Designing a minibinder against a DUF1858 domain-containing protein

The target is a DUF1858 domain-containing protein from an Acidobacteriota bacterium.

Target sequence: MGRTEKAAITPDTKVGSLLDNFPELEPVLMALSPKFEKLKNPVLRKTVAKVATLRQVAKVGAVPLPLLINELRRAAGMEDLELDTVNPADIAVPSWLNGARPVEAIDIRDDIDAGVQPISIVMKKLNTLNEGEILKVIAPFEPVPLIDLAKKKGFAVHLDKENDTGFMAVYFRKSE

Starting binder sequence: DEELKEKYKEFKELAKEFKEFIKNNDFDMDPSDKLLFKIILSYLEDYAYYYGEELEEEEEEEQ

Here is the predicted structure of the unmutated complex.
């Protein structure tokens, strides 16, 4: 197998990709937290594996992210990853956000808690932005599919850490 | 086009199945399970929306 495709083990790696590329890591993952034994359930496996990243799994399993990632990497024969420098919330603020004010801020925390899907409302507002305008979204966790869709539609995205809370601030800017 | 319809159907069906799973296991969920399941359900439904939007755009372009 001389392919140049390399399977990565990073906070953004999906569980399904991990286990497809490194099936031998399933016991290693299970050993990191008893909560991961639930992945033996077929419904959980096919859903979690499809959409959950290692970052989300570490958070809900109450496993420090560096520990989870680097135990998996060591078991795969990889070098440790320095995660304090690759945390999305620690990424430097982009120039387009410095000194700029969002034209609107949407808080989707209550909607998600109520089982309502605000992605359609957020995308409609994104589509009304003029070039250079910024929308702020406050979410209870990283809204990965919303971010994926916004990037596909041409928006620049930045996640900000909110040091005094358990929520995420996500900034979207229409790019040309 | 056929791929978009399959992805849309897949995520819609996964979301339905996962909602039923949550309902059937609600009595045995601790706080970390509830957080994970809320995240997973949100992602499944949002990806269904994602692929539904792609299908709607294709219909508009044909007009």
């Amino acid at each position: 197998m001389g392919r140049t495709e390399k399977a990565a083990i990073t906070p953004d790696t999906k569980v399904g990709s991990l286990l497809d590329n490194f099936p031998e890591l399933e016991p290693v993952l299970m050993a990191l937290s008893p909560k991961f034994e639930k992945l033996k359930n077929p419904v959980l496996r096919k859903t979690v594996a499809k959409v959950a990243t290692l970052r989300q799994v570490a958070k809900v399993g109450a496993v420090p992210l560096p520990l989870l990632i680097n135990e998996l990497r060591r078991a795969a024969g990889m070098e440790d990853l320095e995660l304090d420098t690759v945390n999305p919330a620690d990424i430097a603020v982009p120039s387009w956000l410095n000194g700029a004010r969002p034209v609107e801020a949407i808080d989707i925390r209550d909607d998600i808690d109520a089982g309502v899907q605000p992605i359609s409302i957020v995308m409609k507002k994104l589509n009304t932005l003029n070039e250079g305008e910024i929308l702020k979204v406050i979410a209870p966790f990283e809204p990965v599919p919303l971010i994926d869709l916004a990037k596909k539609k041409g928006f620049a995205v930045h996640l900000d850490k909110e040091n005094d809370t358990g929520f995420m601030a996500v900034y979207f800017r229409k790019s040309e | 086009d056929e791929e978009l319809k399959e992805k849309y159907k897949e995520f819609k069906e996964l979301a339905k199945e996962f909602k039923e799973f949550i309902k059937n296991n609600d009595f045995d969920m601790d706080p970390s399970d509830k957080l994970l399941f809320k995240i997973i359900l949100s992602y499944l439904e949002d990806y269904a929306y994602y692929y539904g939007e792609e299908l709607e755009e294709e219909e508009e372009e044909e007009q």

The structures and binding effects described here are all model predictions, not experimental findings.

1. The predicted outcome of L14F and K38Y for engagement of the target is a large loss. In the starting design, binder L14 rests against target K46 and K50, while binder K38 lies on target I112 and forms a salt bridge with D113. The variant cannot be placed reliably, so added bulk and a lost charge pair are only possible causes. The starting sequence remains the working design.

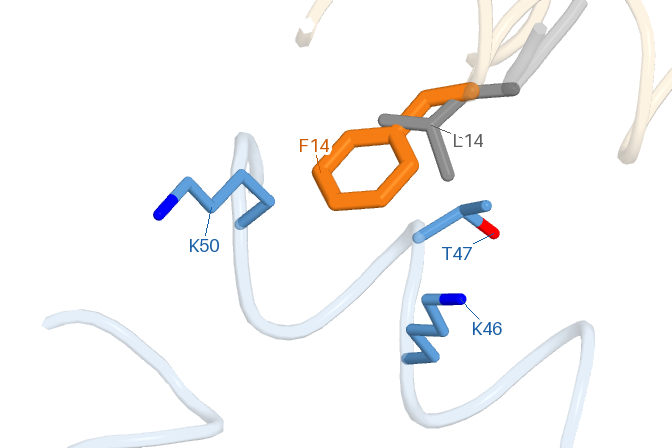
L14F beside target K46, T47 and K50, with the old side chain in gray, the new one in orange and target residues in blue. Each close-up shows one of several predicted models, with close polar atoms joined by dashes; a bond that most other predictions lack is treated as absent in the text.

2. For the binder carrying D33R, I39R, I40A and Y43M, modelled association is strongly disfavored relative to the working design. Beforehand, binder D33 pairs with target K38, I39 meets target F141, I40 covers target V51 and A52, and Y43 hydrogen-bonds to the backbone of target E142. No dependable structure emerges. Disturbing charge pairing, nonpolar packing and a hydrogen bond at once is probably too much, and the variant is dropped.

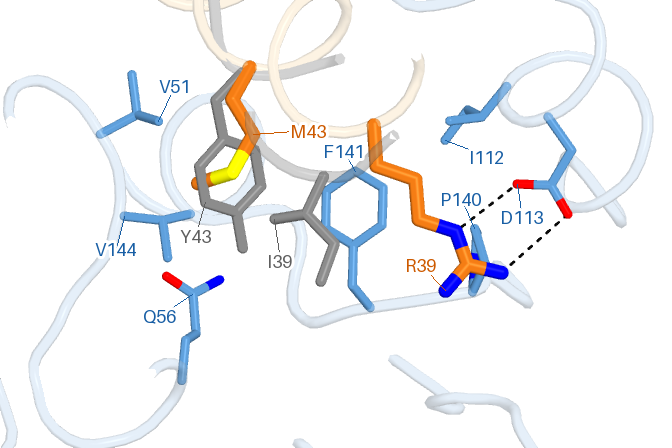
Y43M and I39R near target V51, I112, F141 and V144.

3. The variant with E17Q, D30A, Y43F and E57D is predicted to bind less strongly than the working design. Binder F43 still lies against target V51, F141, P143 and P145, but lacks the hydroxyl that reaches the E142 backbone. Binder Q17 replaces a salt bridge to target K46 with a hydrogen bond, and binder A30 and D57 make no lasting contact. The weakened polar interactions may explain the decline, and nothing is kept.

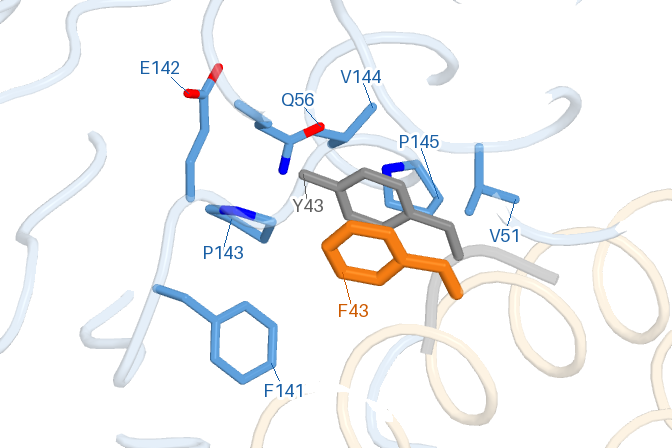
Y43F beside target V51 and the stretch from F141 to P145.

4. The computed outcome of E10M, L36F, S42K and Y43F is a loss. The binder shifts, and its F43, again without the backbone hydrogen bond, moves to target I108, P140 and F141. Binder K42 meets target P118 instead of F141, F36 adds target F141, and M10 touches target K50 without the former salt bridge. No single substitution can be blamed, and the working design stands.

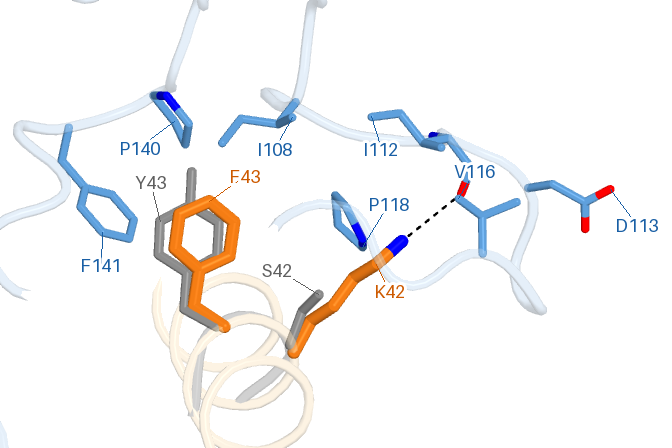
Y43F and S42K near target I108, P118, P140 and F141, with the old binder laid onto the new pose.

5. For the binder carrying F18L, predicted association is favored over the working design. F18, on the binder's first helix, contacts target L44 and T47, whereas leucine keeps only T47. A smaller nonpolar side chain may sit more comfortably against this target helix, though the contacts alone do not explain the gain. F18L enters the working design.

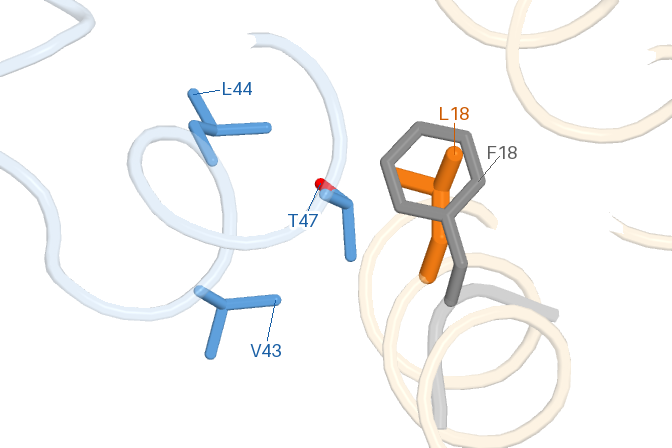
F18L facing target V43, L44 and T47.

6. The variant with F11Y and E45Q is expected to bind about as strongly as the working design. Either ring at binder position 11 leans on target K50, and the added hydroxyl finds no target partner. Binder position 45 exchanges a backbone hydrogen bond with target Q117 for simple contact with that residue. Neither substitution is retained.

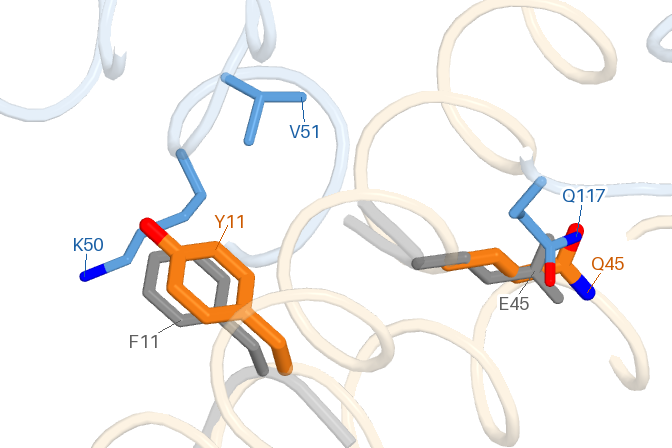
F11Y and E45Q with target K50, V51 and Q117.

7. The modelled outcome of D33E and Y50V is essentially no change. Binder D33 pairs with target K35 and K38, and the longer glutamate keeps the bridge to the latter. Binder V50 touches target L149, as the tyrosine does. Preserving a negative charge at one site and nonpolar contact at the other appears sufficient. The working design is unchanged.

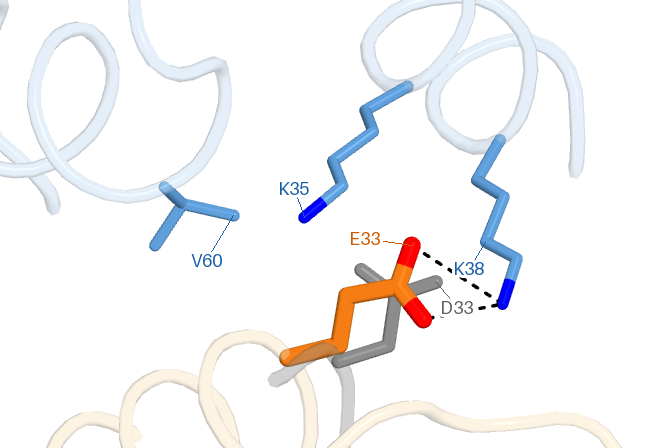
D33E near target K35, K38 and V60.

8. For the binder carrying Y50I, computed association is on par with the working design. Isoleucine, on the binder's second helix, keeps the contact with target L149 and adds I119 and P145. This nonpolar patch seems to accept either a ring or a branched chain, and touching more of it brings no clear benefit. Binder Y50 stays.

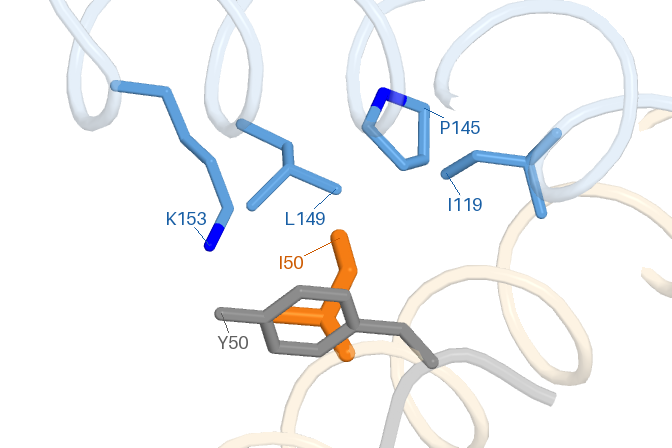
Y50I beside target I119, P145, L149 and K153.

9. The variant with L36F and E45R is predicted to bind more strongly than the working design. Binder L36 touches target V60, while phenylalanine spans both V48 and V60. Binder R45 only grazes target Q117, giving up the backbone hydrogen bond. Fuller coverage of the valines is a plausible source of the gain, but neither substitution is tested alone. Both are carried forward.

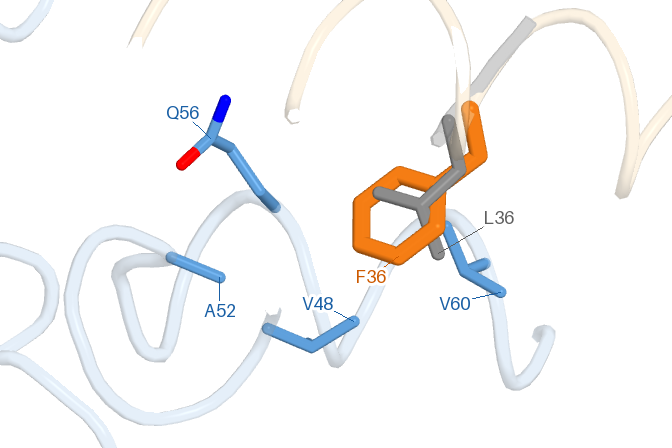
L36F among target V48, A52, Q56 and V60.

10. The predicted outcome of I39F for engagement is a loss. Binder I39 rests on target F141, and the larger ring also reaches I112 and P140. Elsewhere, binder R45 gains a hydrogen bond to the backbone of target G115, while binder Y47 loses its packing against target D148. These contacts do not clearly account for the decline. The variant is set aside.

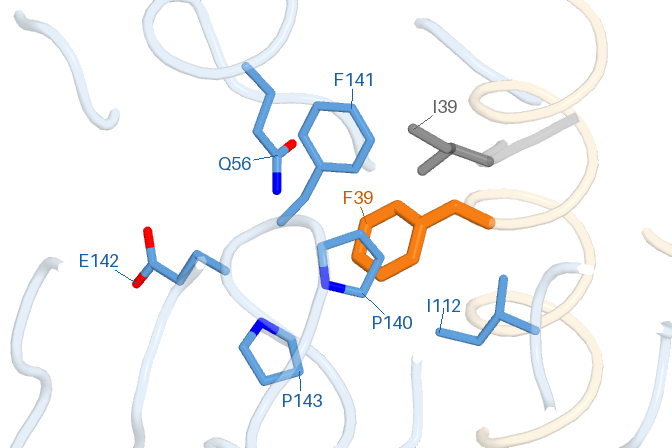
I39F near target I112, P140 and F141.

11. For the binder carrying D33G, Y43L, D46K and Y50M, modelled association is heavily disfavored. Binder G33 forfeits the salt bridges to target K35 and K38. Binder L43 keeps only target F141, losing the hydrogen bonds to Q56 and the E142 backbone. Binder position 46 leaves target I119 and P145, which binder M50 now touches as the whole binder shifts. Several anchors seem to go together, and the variant is discarded.

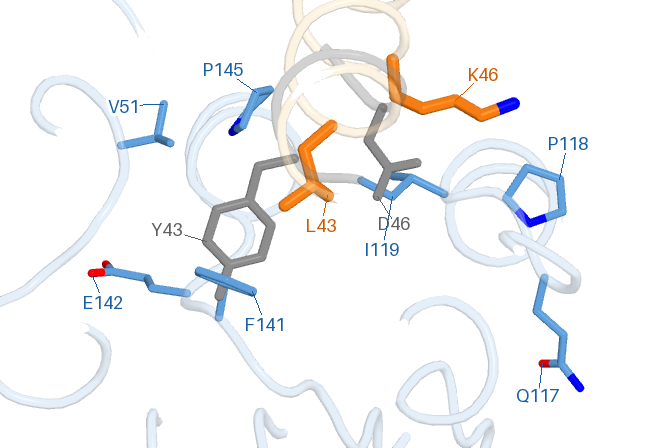
Y43L and D46K with target V51, I119, F141, E142 and P145.

12. The variant with D33R and E53Y is expected to bind less strongly than the working design. Where binder D33 attracts target K35 and K38, arginine puts a positive charge beside target K38. Neighboring binder residues D30 and S32 also lose their hold on target K35. Binder position 53 makes no steady contact before or after, so charge reversal at 33 is the likelier cause. Neither substitution is kept.

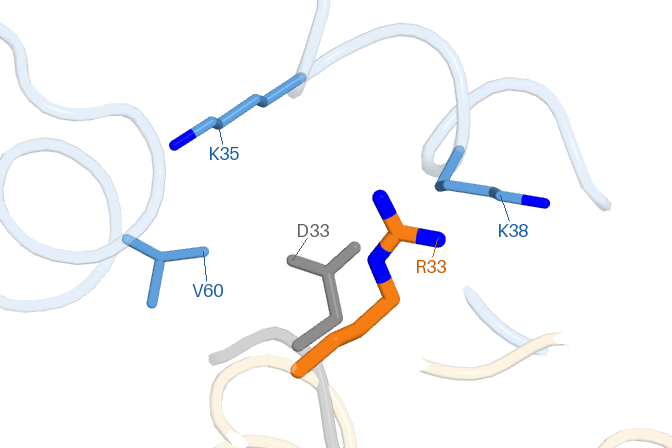
D33R beside target K35, K38 and V60.

13. The computed outcome of E17M, F37Y, I39F and Y43E is an improvement. Binder M17 trades a salt bridge to target K46 for packing along V43, K46 and T47, while binder Y37 keeps target L44 and V48. Binder E43 gives up tyrosine's contacts with target V51, Q56, F141 and E142, but lies on P143 and P145 and hydrogen-bonds to the V144 backbone. Binder F39 covers target I112, P140, F141 and P143. Since I39F alone is unfavorable, the smaller residue at 43 may be making room for the ring, though individual effects cannot be separated. All four substitutions join the working design.

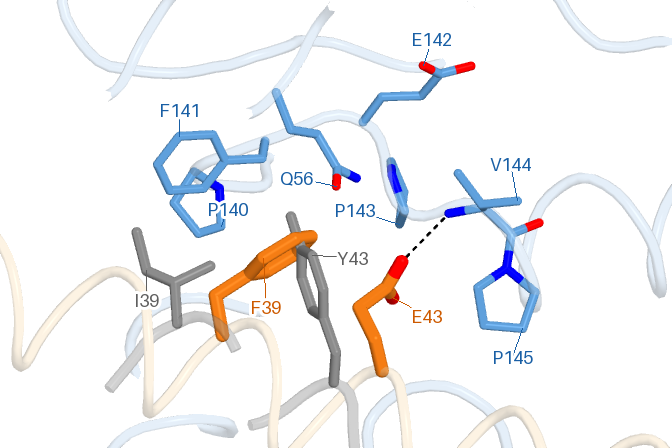
Y43E and I39F along target P140 to P145.

14. For the binder carrying K7E and E43Q, predicted association is disfavored relative to the working design. Binder position 7, previously out of contact, gains a salt bridge to target K152. Binder Q43 bonds to the backbone of target L146 instead of V144, and binder F11, M17 and I40 lose target K50, T47 and A52, respectively. The neutral amide may seat the helices less well than the carboxylate, although K7E could also contribute. Both are left behind.

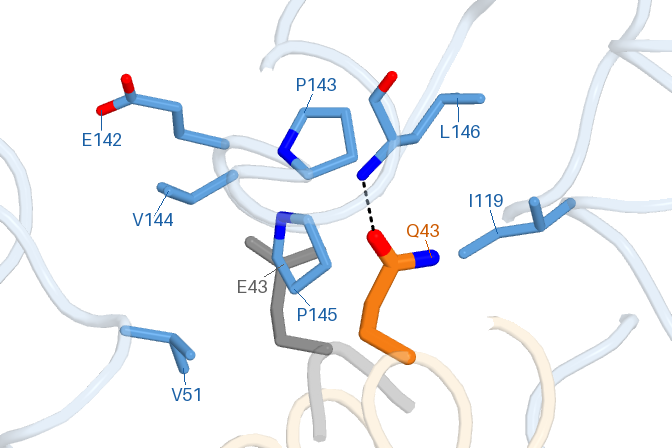
E43Q near target I119, P143, V144, P145 and L146.

15. In the model, the D30E variant binds about as strongly as the working design. Either acid forms a salt bridge from the loop between the binder's helices to target K35. The loop and the flexible lysine probably absorb the extra length. Binder D30 is retained.

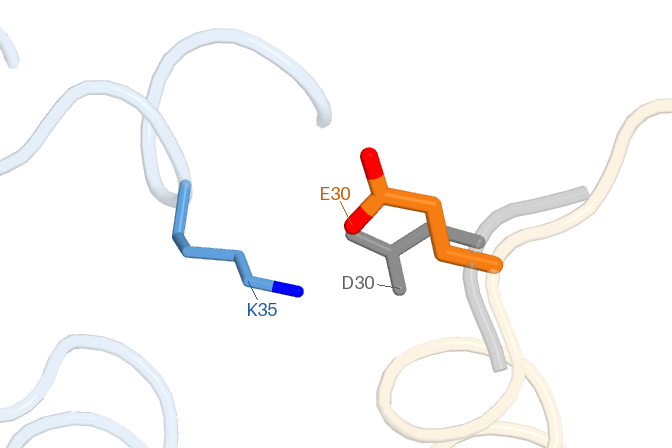
D30E next to target K35.

16. The predicted outcome of D33Y, K38F, F39S and Y50P is a large loss. Binder Y33 still touches target K35 and K38, and binder F38 touches target I112 and D113, but neither ring can replace the salt bridges. Binder S39 keeps only target F141, and binder P50 leaves target D148, L149 and K152. Proline, lacking a backbone NH, may also disturb the helix. Any of these could matter, and none is adopted.

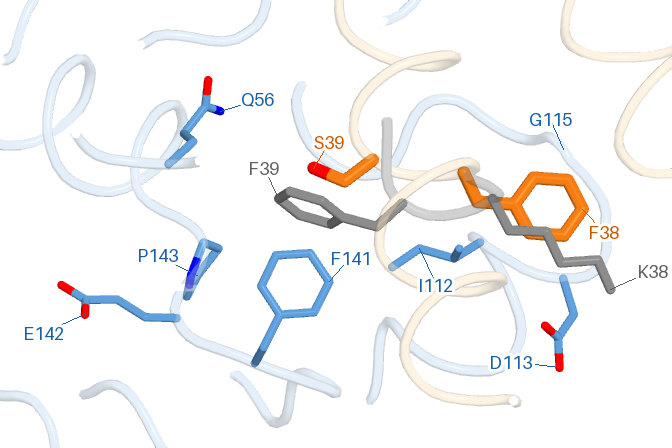
F39S and K38F near target I112, D113, F141 and P143.

17. For the binder carrying F36Y, computed association is on par with the working design. Tyrosine stays against target Q56, V60 and F141 and adds a hydrogen bond to Q56, but no longer meets V48. The polar gain and nonpolar loss may cancel. Binder F36 stays.

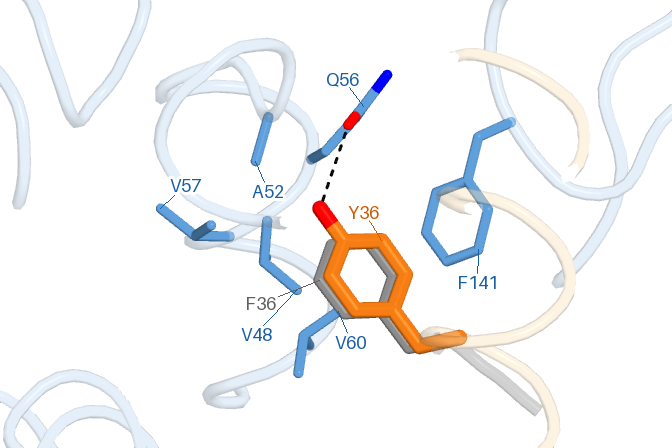
F36Y among target V48, Q56, V60 and F141.

The best design overall is variant 13, which carries E17M, F18L, L36F, F37Y, I39F, Y43E and E45R and is predicted to bind far better than the start.

Final binder sequence: DEELKEKYKEFKELAKMLKEFIKNNDFDMDPSDKLFYKFILSELRDYAYYYGEELEEEEEEEQ

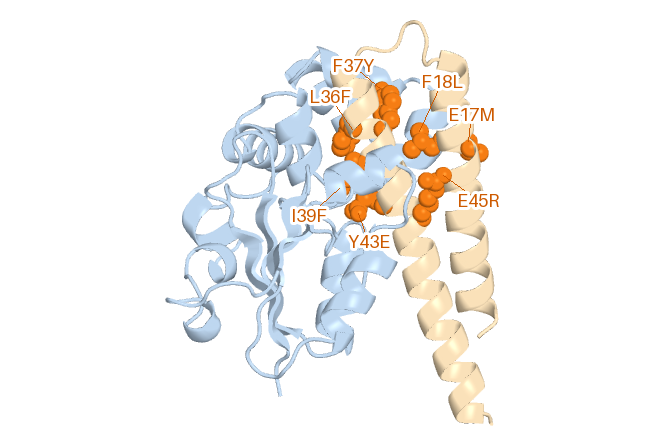
The final complex, with the target in pale blue, the binder in pale orange and side chains that differ from the start as orange spheres.

The predictions favor a binder that lays nonpolar and aromatic side chains along the target surface from V43 to V60. Binder F11, L14, M17, L18 and F21 do this from the first helix, and F36, Y37, I40 and L44 from the second. Fit seems to count for more than size: leucine is preferred to phenylalanine at binder position 18, while phenylalanine and tyrosine serve about equally at 36.

At the target loop from P140 to P145, the favored combination is an aromatic ring at binder position 39 and a glutamate at 43 that hydrogen-bonds to the backbone. Binder D46, Y47, Y49 and Y50 extend the interface across target I119, P145 and L149, with branched nonpolar residues also tolerated at 50. Around this core, the models favor acids at binder positions 30 and 33 for target K35 and K38, and the best design keeps binder K38 opposite target D113.

The predictions argue against a positive charge at binder position 33, and against phenylalanine at 39 while tyrosine occupies 43. Nonpolar residues at 43, serine or arginine at 39 and proline at 50 also appear only in disfavored variants, although always alongside other substitutions.